# Shaping a nanobody against a NACHT-associated helical domain

The surface this nanobody covers has two parts. One is a polar stretch of helix, rich in glutamate and glutamine. The other runs from the end of a second helix into a loop, where leucines and prolines sit beside exposed backbone and another glutamate. Both belong to a NACHT N-terminal Helical domain-containing protein from Moorena, of which the sequence here may be a single domain.

Target: MLDWLAVWGISSAGGYLAKEVIGPLAKEALEDYTKDFFKESIKDYTGLSDQNTQKKLFGKALKEFVALVERELEDAELSKQELKQYTKPLKQYIKNKSIKAILGSAFKYGCQHIDTETLTKTWIELKLLPLPEEFRWKYIARQYLKQVHTIIRESDQLRPIRDSQTLDAISPKGYATRSQKTLTLPQALSQTLT

Starting nanobody: QVQLVESGGALVQPGGSLRLSCAASGFKFRIIATRWYRQAPGKEREWVAGILIEDGSTSYEDSVKGRFTISRDDARNTVYLQMNSLKPEDTAVYYCAAASFLPDNLFLFRQYWGQGTQVTVSS

Predicted complex (target, then binder):
């Protein structure tokens, strides 16, 4: 009985690491996780404030990210048994506040880039299990962003807020949603995503 | 020079046994894991067994569990694969691979490969 698939709104685990890493999270109180994950994108969409929607989008995005990590390890010819060694490190990695923010930033309207340098640096700073030299954080970041764009396009619950004045009226905390629009173009041009 | 040398491959009858050896030399940084792979004709190379050097823990592909045993001799810097109850489907070139930290980056590892040793199981 794998009720966690329903919690994440997915039909299958997708791979060994995805099953072992994101399955157990369904049993945790995840409101702080998903709140941190969607912190910078929640004001871009009308449906994203809903907790069930957040859980489903979070689960789908995280499944895609973990599957990409697993694929890079498999491409470096690690076996299924060797992949097990990355379960605990990857759980620790995705719970990191900076990593949650980076992975969630892909949901920002018009996002073209996520912070790949911090993805790399955080793995090192947490002193996690060494990665094969062929491991490509830049490739993972690019493919992850593509998958998030697909998740957004296929969601029935997300509607982009096209009028920033309407967004300001809806945002109860008064965050500067217009400053986020100005960050998407120049920041995307200055980042190292290739 | 980093070097891995496999030996022990032979022609054997079904039900027979072989011991493969993988001798390592020339590594500047410690080996963190040693693995055996095999490649049958017309197939992709597959992982067979592995040993983590730090704690000695071992793991095996399902089809060889109970028949193959990986072990090490730290003094000779050598890893062994004892293969018992051999079957025709075990016929392959067996490769030793060792993972070691990169000289300039202890947060990445590189896998080094031997040349392979032929195991043939046929009546």
């Amino acid at each position: 009985m794998l009720d966690w698939l329903a919690v994440w709104g997915i039909s299958s685990a997708g791979g060994y690491l995805a099953k072992e890493v994101i399955g157990p999270l369904a049993k945790e109180a995840l409101e702080d996780y998903t709140k941190d994950f969607f912190k910078e994108s929640i004001k871009d969409y009308t449906g994203l404030s809903d907790q069930n929607t957040q859980k489903k989008l979070f689960g789908k995005a995280l499944k895609e990210f973990v599957a990409l990590v697993e694929r890079e390890l498999e491409d470096a010819e690690l076996s299924k048994q060797e992949l097990k060694q990355y379960t605990k490190p990857l759980k620790q990695y995705i719970k990191n506040k900076s990593i949650k923010a980076i992975l969630g930033s892909a949901f920002k309207y018009g996002c073209q880039h996520i912070d790949t340098e911090t993805l790399t640096k955080t793995w090192i700073e947490l002193k996690l299990l060494p990665l094969p030299e062929e491991f490509r954080w830049k490739y993972i970041a690019r493919q992850y962003l593509k998958q998030v764009h697909t998740i957004i396009r296929e969601s029935d619950q997300l509607r982009p807020i096209r009028d920033s004045q309407t967004l300001d009226a809806i945002s109860p905390k008064g965050y500067a949603t217009r400053s986020q629009k100005t960050l998407t173009l120049p920041q995307a041009l200055s980042q190292t995503l290739t | 020079q980093v070097q891995l040398v496999e030996s022990g491959g032979a022609l054997v009858q079904p039900g027979g046994s072989l011991r493969l050896s993988c001798a390592a030399s020339g590594f500047k940084f410690r080996i963190i894991a040693t693995r055996w792979y095999r490649q049958a004709p017309g197939k992709e190379r597959e992982w067979v067994a592995g040993i983590l050097i730090e704690d000695g823990s071992t793991s095996y592909e399902d089809s060889v569990k109970g028949r193959f045993t990986i072990s090490r001799d730290d003094a000779r810097n050598t890893v062994y694969l004892q293969m018992n109850s051999l079957k025709p489907e075990d016929t392959a070139v067996y490769y030793c691979a060792a993972a070691s930290f990169l000289p300039d980056n202890l947060f990445l590892f590189r896998q080094y490969w031997g040349q392979g040793t032929q195991v043939t199981v046929s009546s």

Structures and outcomes alike come from a computer model, so they are predictions of binding rather than measurements. Numbering is sequential along each chain, with no antibody scheme applied.

At the start, the binder's Arg35 forms a salt bridge with the target's Glu82, while its Trp47 and Leu52 rest against the same helix. The binder's third antigen-binding loop, CDR3, lies along target residues Pro130 to Glu133 and pairs with their backbone. Each round makes substitutions in the best design so far, called the baseline.

## Round 1

Phe107His + Leu108Arg + Phe109Trp, all in CDR3, gives a better predicted binder and becomes the baseline. Arg108 keeps leucine's contacts with target Leu131 and Glu133, reaches Phe135, and adds hydrogen bonds to the loop's backbone. Trp109 preserves phenylalanine's contacts, extends to target Leu78 and hydrogen-bonds to the backbone of Pro130. His107 still touches target Ile124, although its backbone bond to Leu131 is lost.

Arginine and tryptophan bring hydrogen-bond donors that the old side chains lack, which plausibly suits a loop with exposed carbonyls. The gain belongs to the trio as a whole.

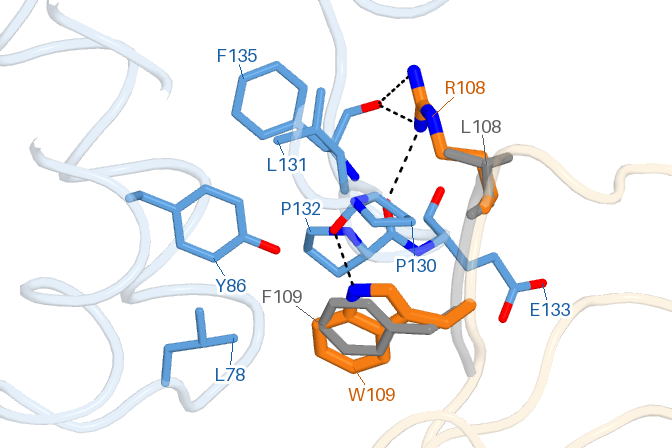
Phe109Trp and Leu108Arg beside target Leu78, Tyr86, Pro130 to Glu133 and Phe135, with old side chains gray, new ones orange and target residues blue. Only one of the repeated predictions is pictured each time, with dashes for its possible hydrogen bonds; the text counts only contacts that most of the models share.

## Round 2

Leu102Tyr + Arg108Ser + Trp109Glu is far less likely to bind, by the model, and the baseline stays. The variant cannot be placed reliably, so only the old contacts offer clues. All three CDR3 positions touch the target loop in the baseline. Serine lacks arginine's reach, and glutamate puts a charge where tryptophan meets leucines and prolines, but any of the substitutions could be responsible.

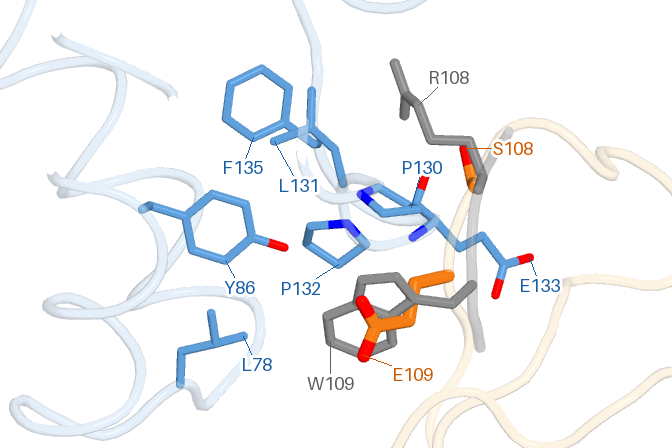
Trp109Glu and Arg108Ser, laid onto the baseline's pose, near target Leu78, Tyr86 and the loop around Pro132.

## Round 3

His107Arg + Arg108Tyr + Trp109Phe is predicted to bind more weakly and is dropped. Arg107 gains hydrogen bonds to the target backbone at Lys127, Leu128 and Leu131. Tyr108 finds target Ile124 and Trp137 but gives up arginine's bonds to the backbone, while Phe109 loses Leu78 and the hydrogen bond to Pro130. The new contacts apparently fail to repay those losses.

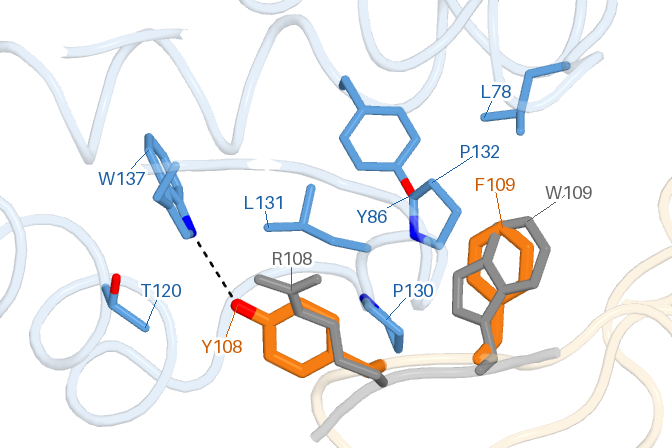
Trp109Phe and Arg108Tyr among target residues including Leu78, Pro130, Leu131 and Trp137.

## Round 4

Phe101Asn + Leu102Ile + Arg108Ser is expected to hurt, so the baseline holds. Asn101 only grazes target Pro130, and Ile102 only grazes Glu133, where their predecessors sit firmly. Ser108 touches target Glu133 but loses Leu131, Phe135 and the bonds to the backbone. CDR3's hold seems to loosen, despite new hydrogen bonds elsewhere to target Glu77 and Gln81.

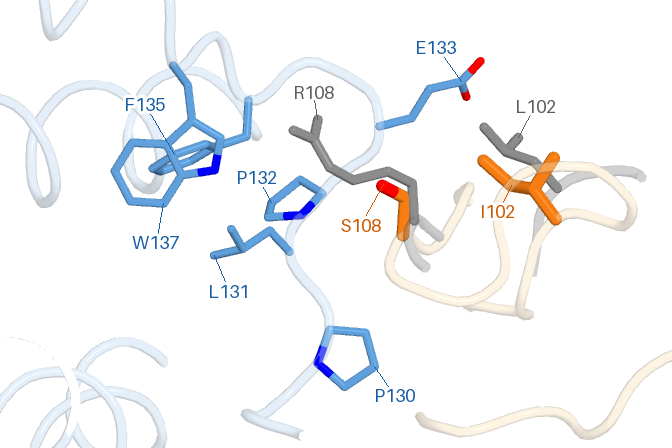
Arg108Ser and Leu102Ile alongside target Pro130 to Glu133, Phe135 and Trp137.

## Round 5

Ile32Thr + Ser59Asp + Leu102Asp is predicted to be severely damaging and is discarded. No dependable complex emerges. In the baseline, Ile32 in CDR1 and Ser59 in CDR2 merely brush the target, while Leu102 lies against its Glu133. Adding aspartates near an acidic surface may cause repulsion, though that is an inference.

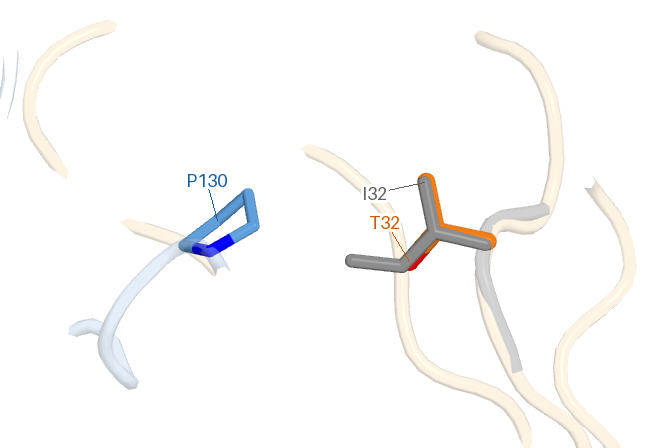
Ile32Thr, laid onto the baseline's pose, next to target Pro130.

## Round 6

Arg35Lys + Arg108Ser + Arg110Asn makes a much poorer predicted binder and is not kept. The model finds no convincing arrangement for it. In the baseline, Arg35 and Arg110 form salt bridges with target Glu82 and Glu133 respectively, and Arg108 bonds to the loop's backbone. Replacing them together probably weakens both halves of the interface.

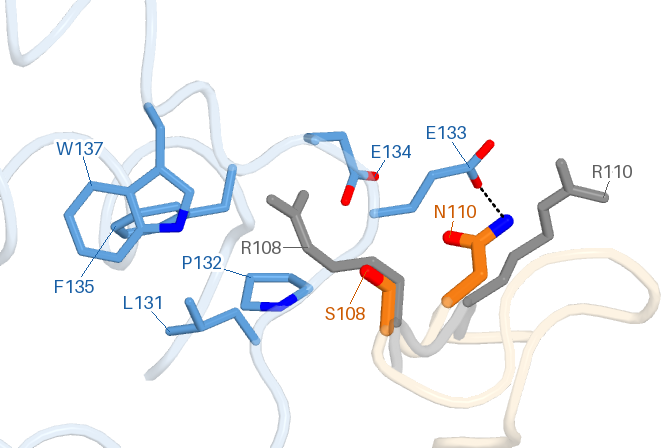
Arg108Ser and Arg110Asn with target Leu131 to Phe135 and Trp137.

## Round 7

Leu102Tyr alone is predicted to bind far more weakly, leaving the baseline in place. Leucine rests against target Glu133, whereas the tyrosine variant has no trustworthy placement. The larger, rigid ring may crowd the site or disturb CDR3's shape. This substitution could account for round 2 by itself, so that round says little about glutamate at binder position 109.

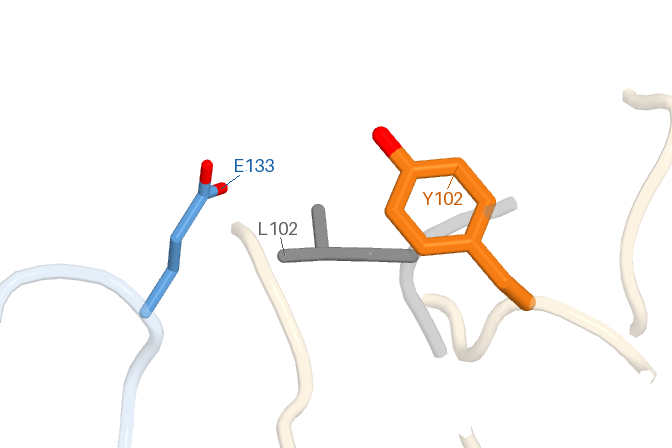
Leu102Tyr beside target Glu133.

## Round 8

With Phe29Ser + Leu52Glu + Ala99Asp, the model considers binding much less likely, and the variant is set aside. Its position on the target is uncertain. Of the original residues, only Leu52 makes steady contact, with target Gln85. A glutamate there might be repelled by target Glu82, or the other substitutions might unsettle the nanobody's own loops.

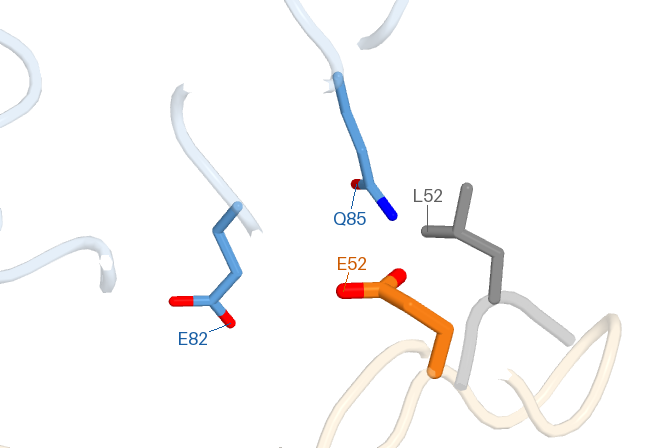
Leu52Glu near target Glu82 and Gln85.

## Round 9

Arg108Lys is a poorer predicted binder, so arginine stays. Lysine keeps the contact with target Glu133 and the hydrogen bond to the backbone of Phe135. It loses the packing against Leu131 and Phe135, along with the bonds to Pro132 and Glu133. Positive charge alone seems insufficient: arginine's flat guanidinium group can donate hydrogen bonds across a wider span than lysine's amine.

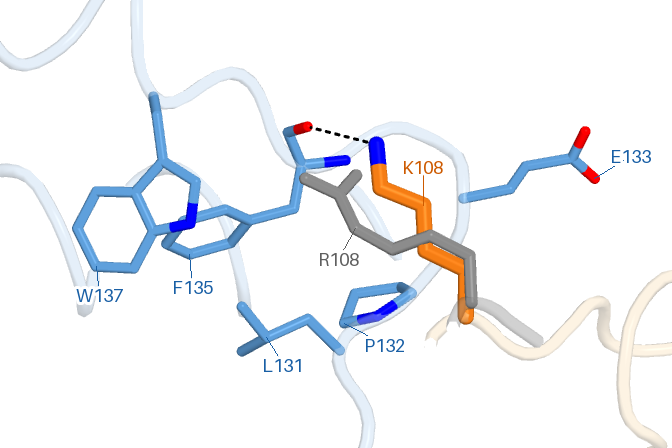
Arg108Lys facing target Leu131 to Glu133, Phe135 and Trp137.

## Round 10

Arg110His is expected to hurt and is not adopted. This CDR3 residue's salt bridge with target Glu133 becomes a hydrogen bond, and new contacts from binder Tyr37 and Ser59 do not compensate. Histidine is shorter and mostly neutral, which suggests that this glutamate prefers a long, charged partner.

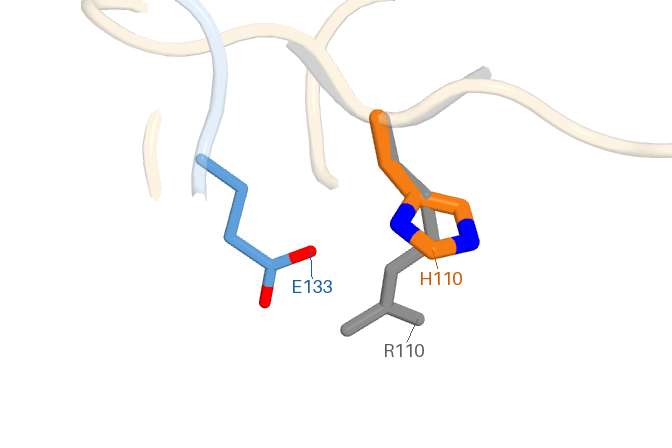
Arg110His opposite target Glu133.

## Round 11

Phe101Leu is predicted to bind more tightly and becomes the baseline. Leucine sits against target Pro130 just as phenylalanine does, and binder His107 regains the backbone hydrogen bond to target Leu131. A smaller hydrophobic side chain may let CDR3 settle closer while still covering the proline.

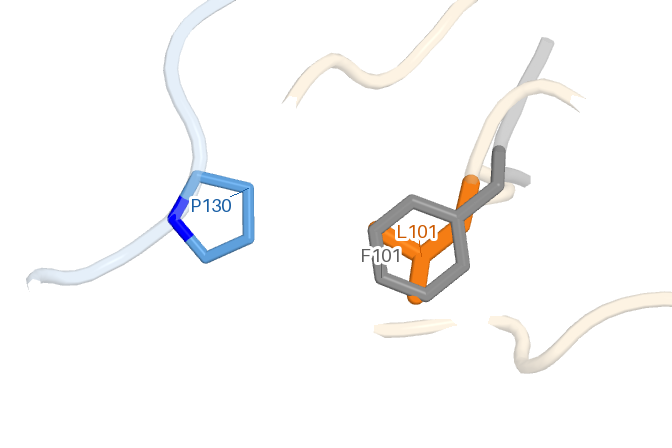
Phe101Leu against target Pro130.

## Round 12

Ile32Leu + Ser57Gly + Arg108Ser is predicted to be damaging and goes no further. Ile32 by now rests on target Pro130, a contact that leucine fails to hold. Binder position 57 has no lasting contact either way. Ser108 again retains only target Glu133. Losing arginine is a likely contributor given round 9, though it is not isolated here.

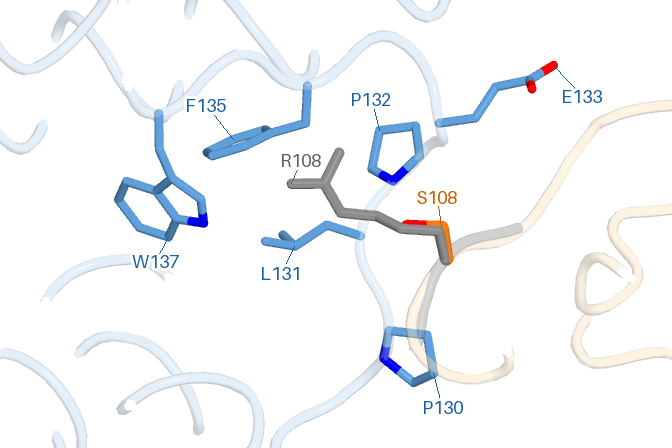
Arg108Ser with target Pro130 to Glu133, Phe135 and Trp137.

## Round 13

Arg35His + Leu52Gln + Leu106Tyr is predicted to be tolerated, with about no change, and the baseline is retained. His35 still touches target Glu82, trading the salt bridge for a hydrogen bond. Gln52 keeps leucine's contact with target Gln85, and Tyr106 picks up a glancing one with Pro130. The helix-facing side appears to accept alternatives that preserve these contacts.

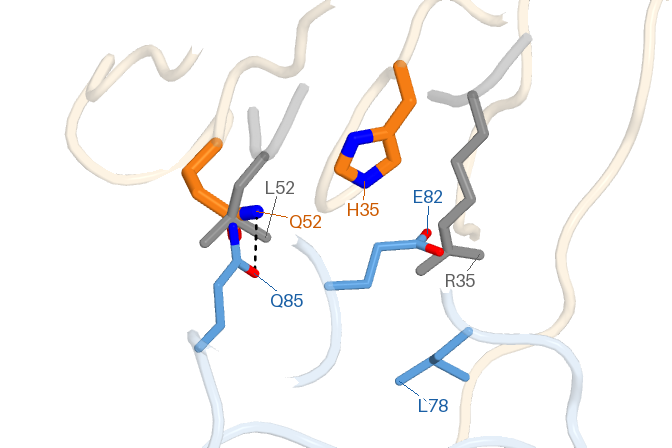
Arg35His and Leu52Gln by target Leu78, Glu82 and Gln85.

## Round 14

Thr34Met + Ser100Ala + Pro103Ser is predicted to be advantageous and is carried forward as the baseline. None of these CDR1 and CDR3 positions contacts the target steadily, before or after. Elsewhere, binder His107 gains packing against target Pro130 and a hydrogen bond to the backbone of Leu128. An indirect adjustment of loop shape is plausible, but the contacts do not reveal which substitution matters.

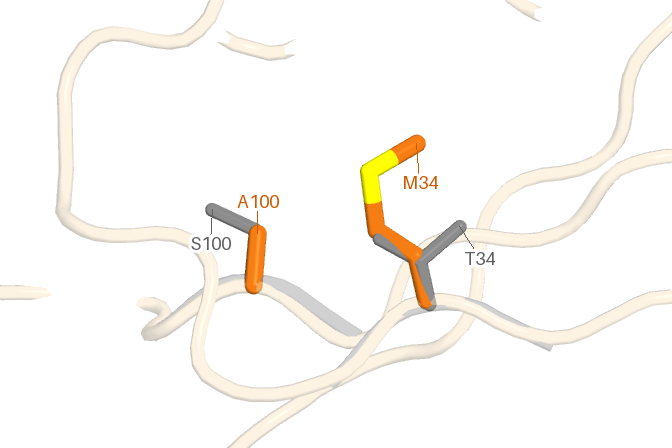
Thr34Met and Ser100Ala, with the old binder laid onto the new pose and no target residue close enough to draw.

## Round 15

Ile53Thr + Leu106Pro + Gln111Arg is less likely to bind, by the model, and is dropped. Arg111 turns glutamine's faint contact with target Glu82 into a salt bridge. Pro106 loses a light touch on target Ile124, and binder position 53 remains out of steady contact. Meanwhile, His107 loses its links to target Leu128, Pro130 and Leu131, which may outweigh the new bridge.

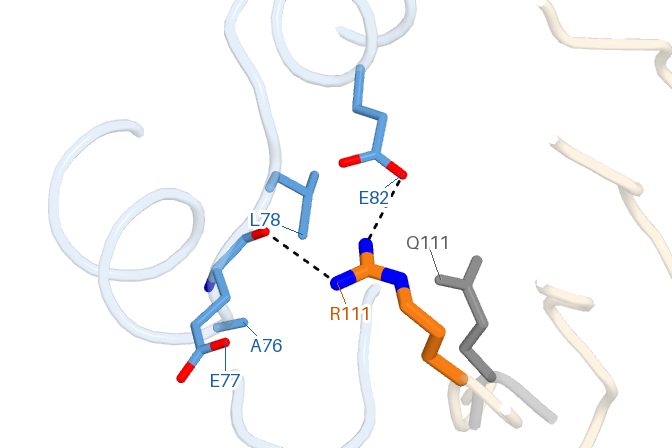
Gln111Arg near target Ala76 to Leu78 and Glu82.

## Round 16

Gln111Arg by itself is predicted to bind more weakly, so glutamine remains. Arginine bridges to target Glu82 and hydrogen-bonds to the backbone of Glu77, yet binder His107 loses the same contacts as in round 15. Those losses therefore do not require the proline. Reaching for the helix may pull CDR3 out of its preferred fit on the target loop.

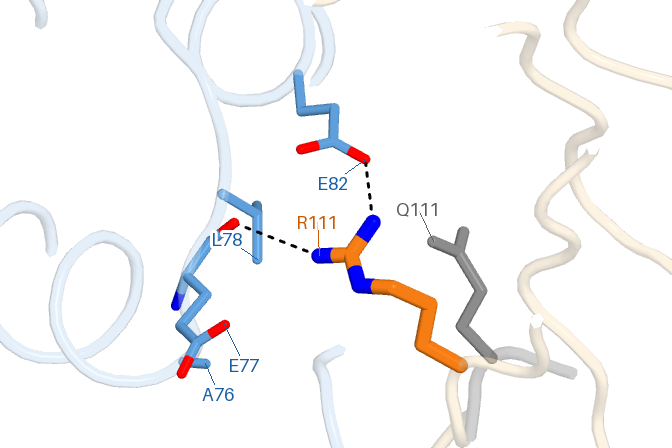
Gln111Arg with target Ala76, Glu77, Leu78 and Glu82.

## Round 17

Leu52Phe + Leu101Gly + Asp104Gly is expected to hurt badly, and the baseline stands. Phe52 keeps target Gln85 and adds Leu129, but Gly101 has no side chain to cover Pro130. Binder Leu102 also loses target Glu133, and His107 loses Leu128 and Pro130. Although position 104 makes no steady contact in either form, the two glycines may leave CDR3 too flexible.

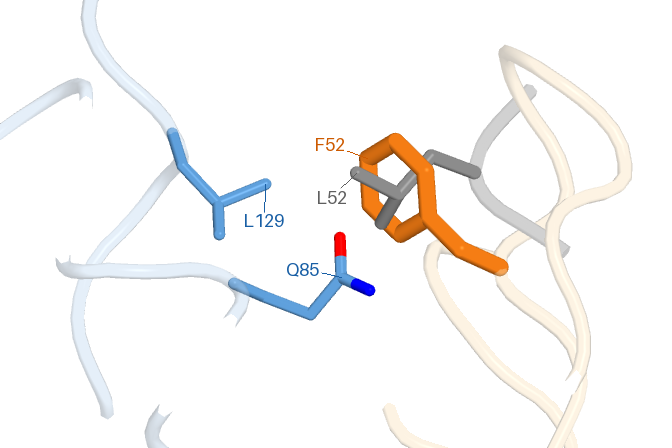
Leu52Phe beside target Gln85 and Leu129.

## Round 18

Lys28Thr + Leu52Phe + Leu102Val leaves predicted binding about the same and does not replace the baseline. Phe52 again reaches target Leu129, the shorter Val102 only skims Glu133, and binder position 28 stays off the interface. Small gains and losses may cancel. Since Phe52 is tolerated here, the glycines are the likelier cause of the drop in round 17.

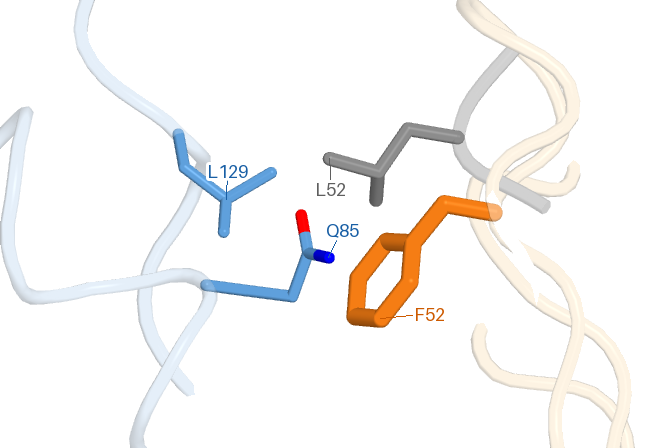
Leu52Phe with target Gln85 and Leu129.

## The resulting design

The best design is the one from round 14, a far better predicted binder than the start, with a confidently modelled interface. It carries Thr34Met + Ser100Ala + Phe101Leu + Pro103Ser + Phe107His + Leu108Arg + Phe109Trp.

Final nanobody: QVQLVESGGALVQPGGSLRLSCAASGFKFRIIAMRWYRQAPGKEREWVAGILIEDGSTSYEDSVKGRFTISRDDARNTVYLQMNSLKPEDTAVYYCAAAALLSDNLHRWRQYWGQGTQVTVSS

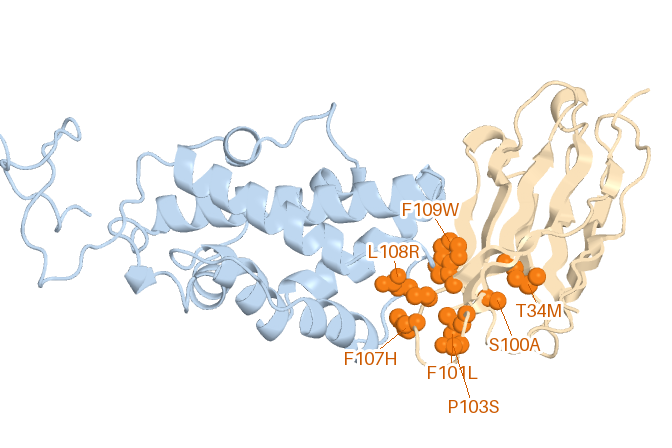
The whole final complex, with the target pale blue, the binder pale orange and side chains that differ from the start as orange spheres.

## What this target wants from a binder

The predictions favor a CDR3 that pairs with the backbone of the target's Pro130 to Phe135 loop and covers its hydrophobic side chains. At binder position 108 they prefer arginine, which combines packing with hydrogen bonds that even lysine cannot reproduce. Trp109 supplies a broad ring against target Leu78 and the prolines, and also bonds to Tyr86 in the final model. His107 holds target Ile124, Leu128, Pro130 and Leu131. Neither Trp109 nor His107 is tested alone.

Around this core, the model favors leucine at binder position 101 over target Pro130, a modest aliphatic side chain at 102, and arginine at 110 to pair with target Glu133. The helix side looks more forgiving: in the combinations tried, binder position 35 takes arginine or histidine opposite target Glu82, and 52 takes leucine, glutamine or phenylalanine opposite Gln85.

The predictions disfavor tyrosine at binder position 102, histidine at 110 and arginine at 111. On the weaker evidence of combined substitutions, they also disfavor serine at 108, new acidic residues and glycines in CDR3. An extra contact appears worthwhile only if CDR3 keeps its fit along the target loop.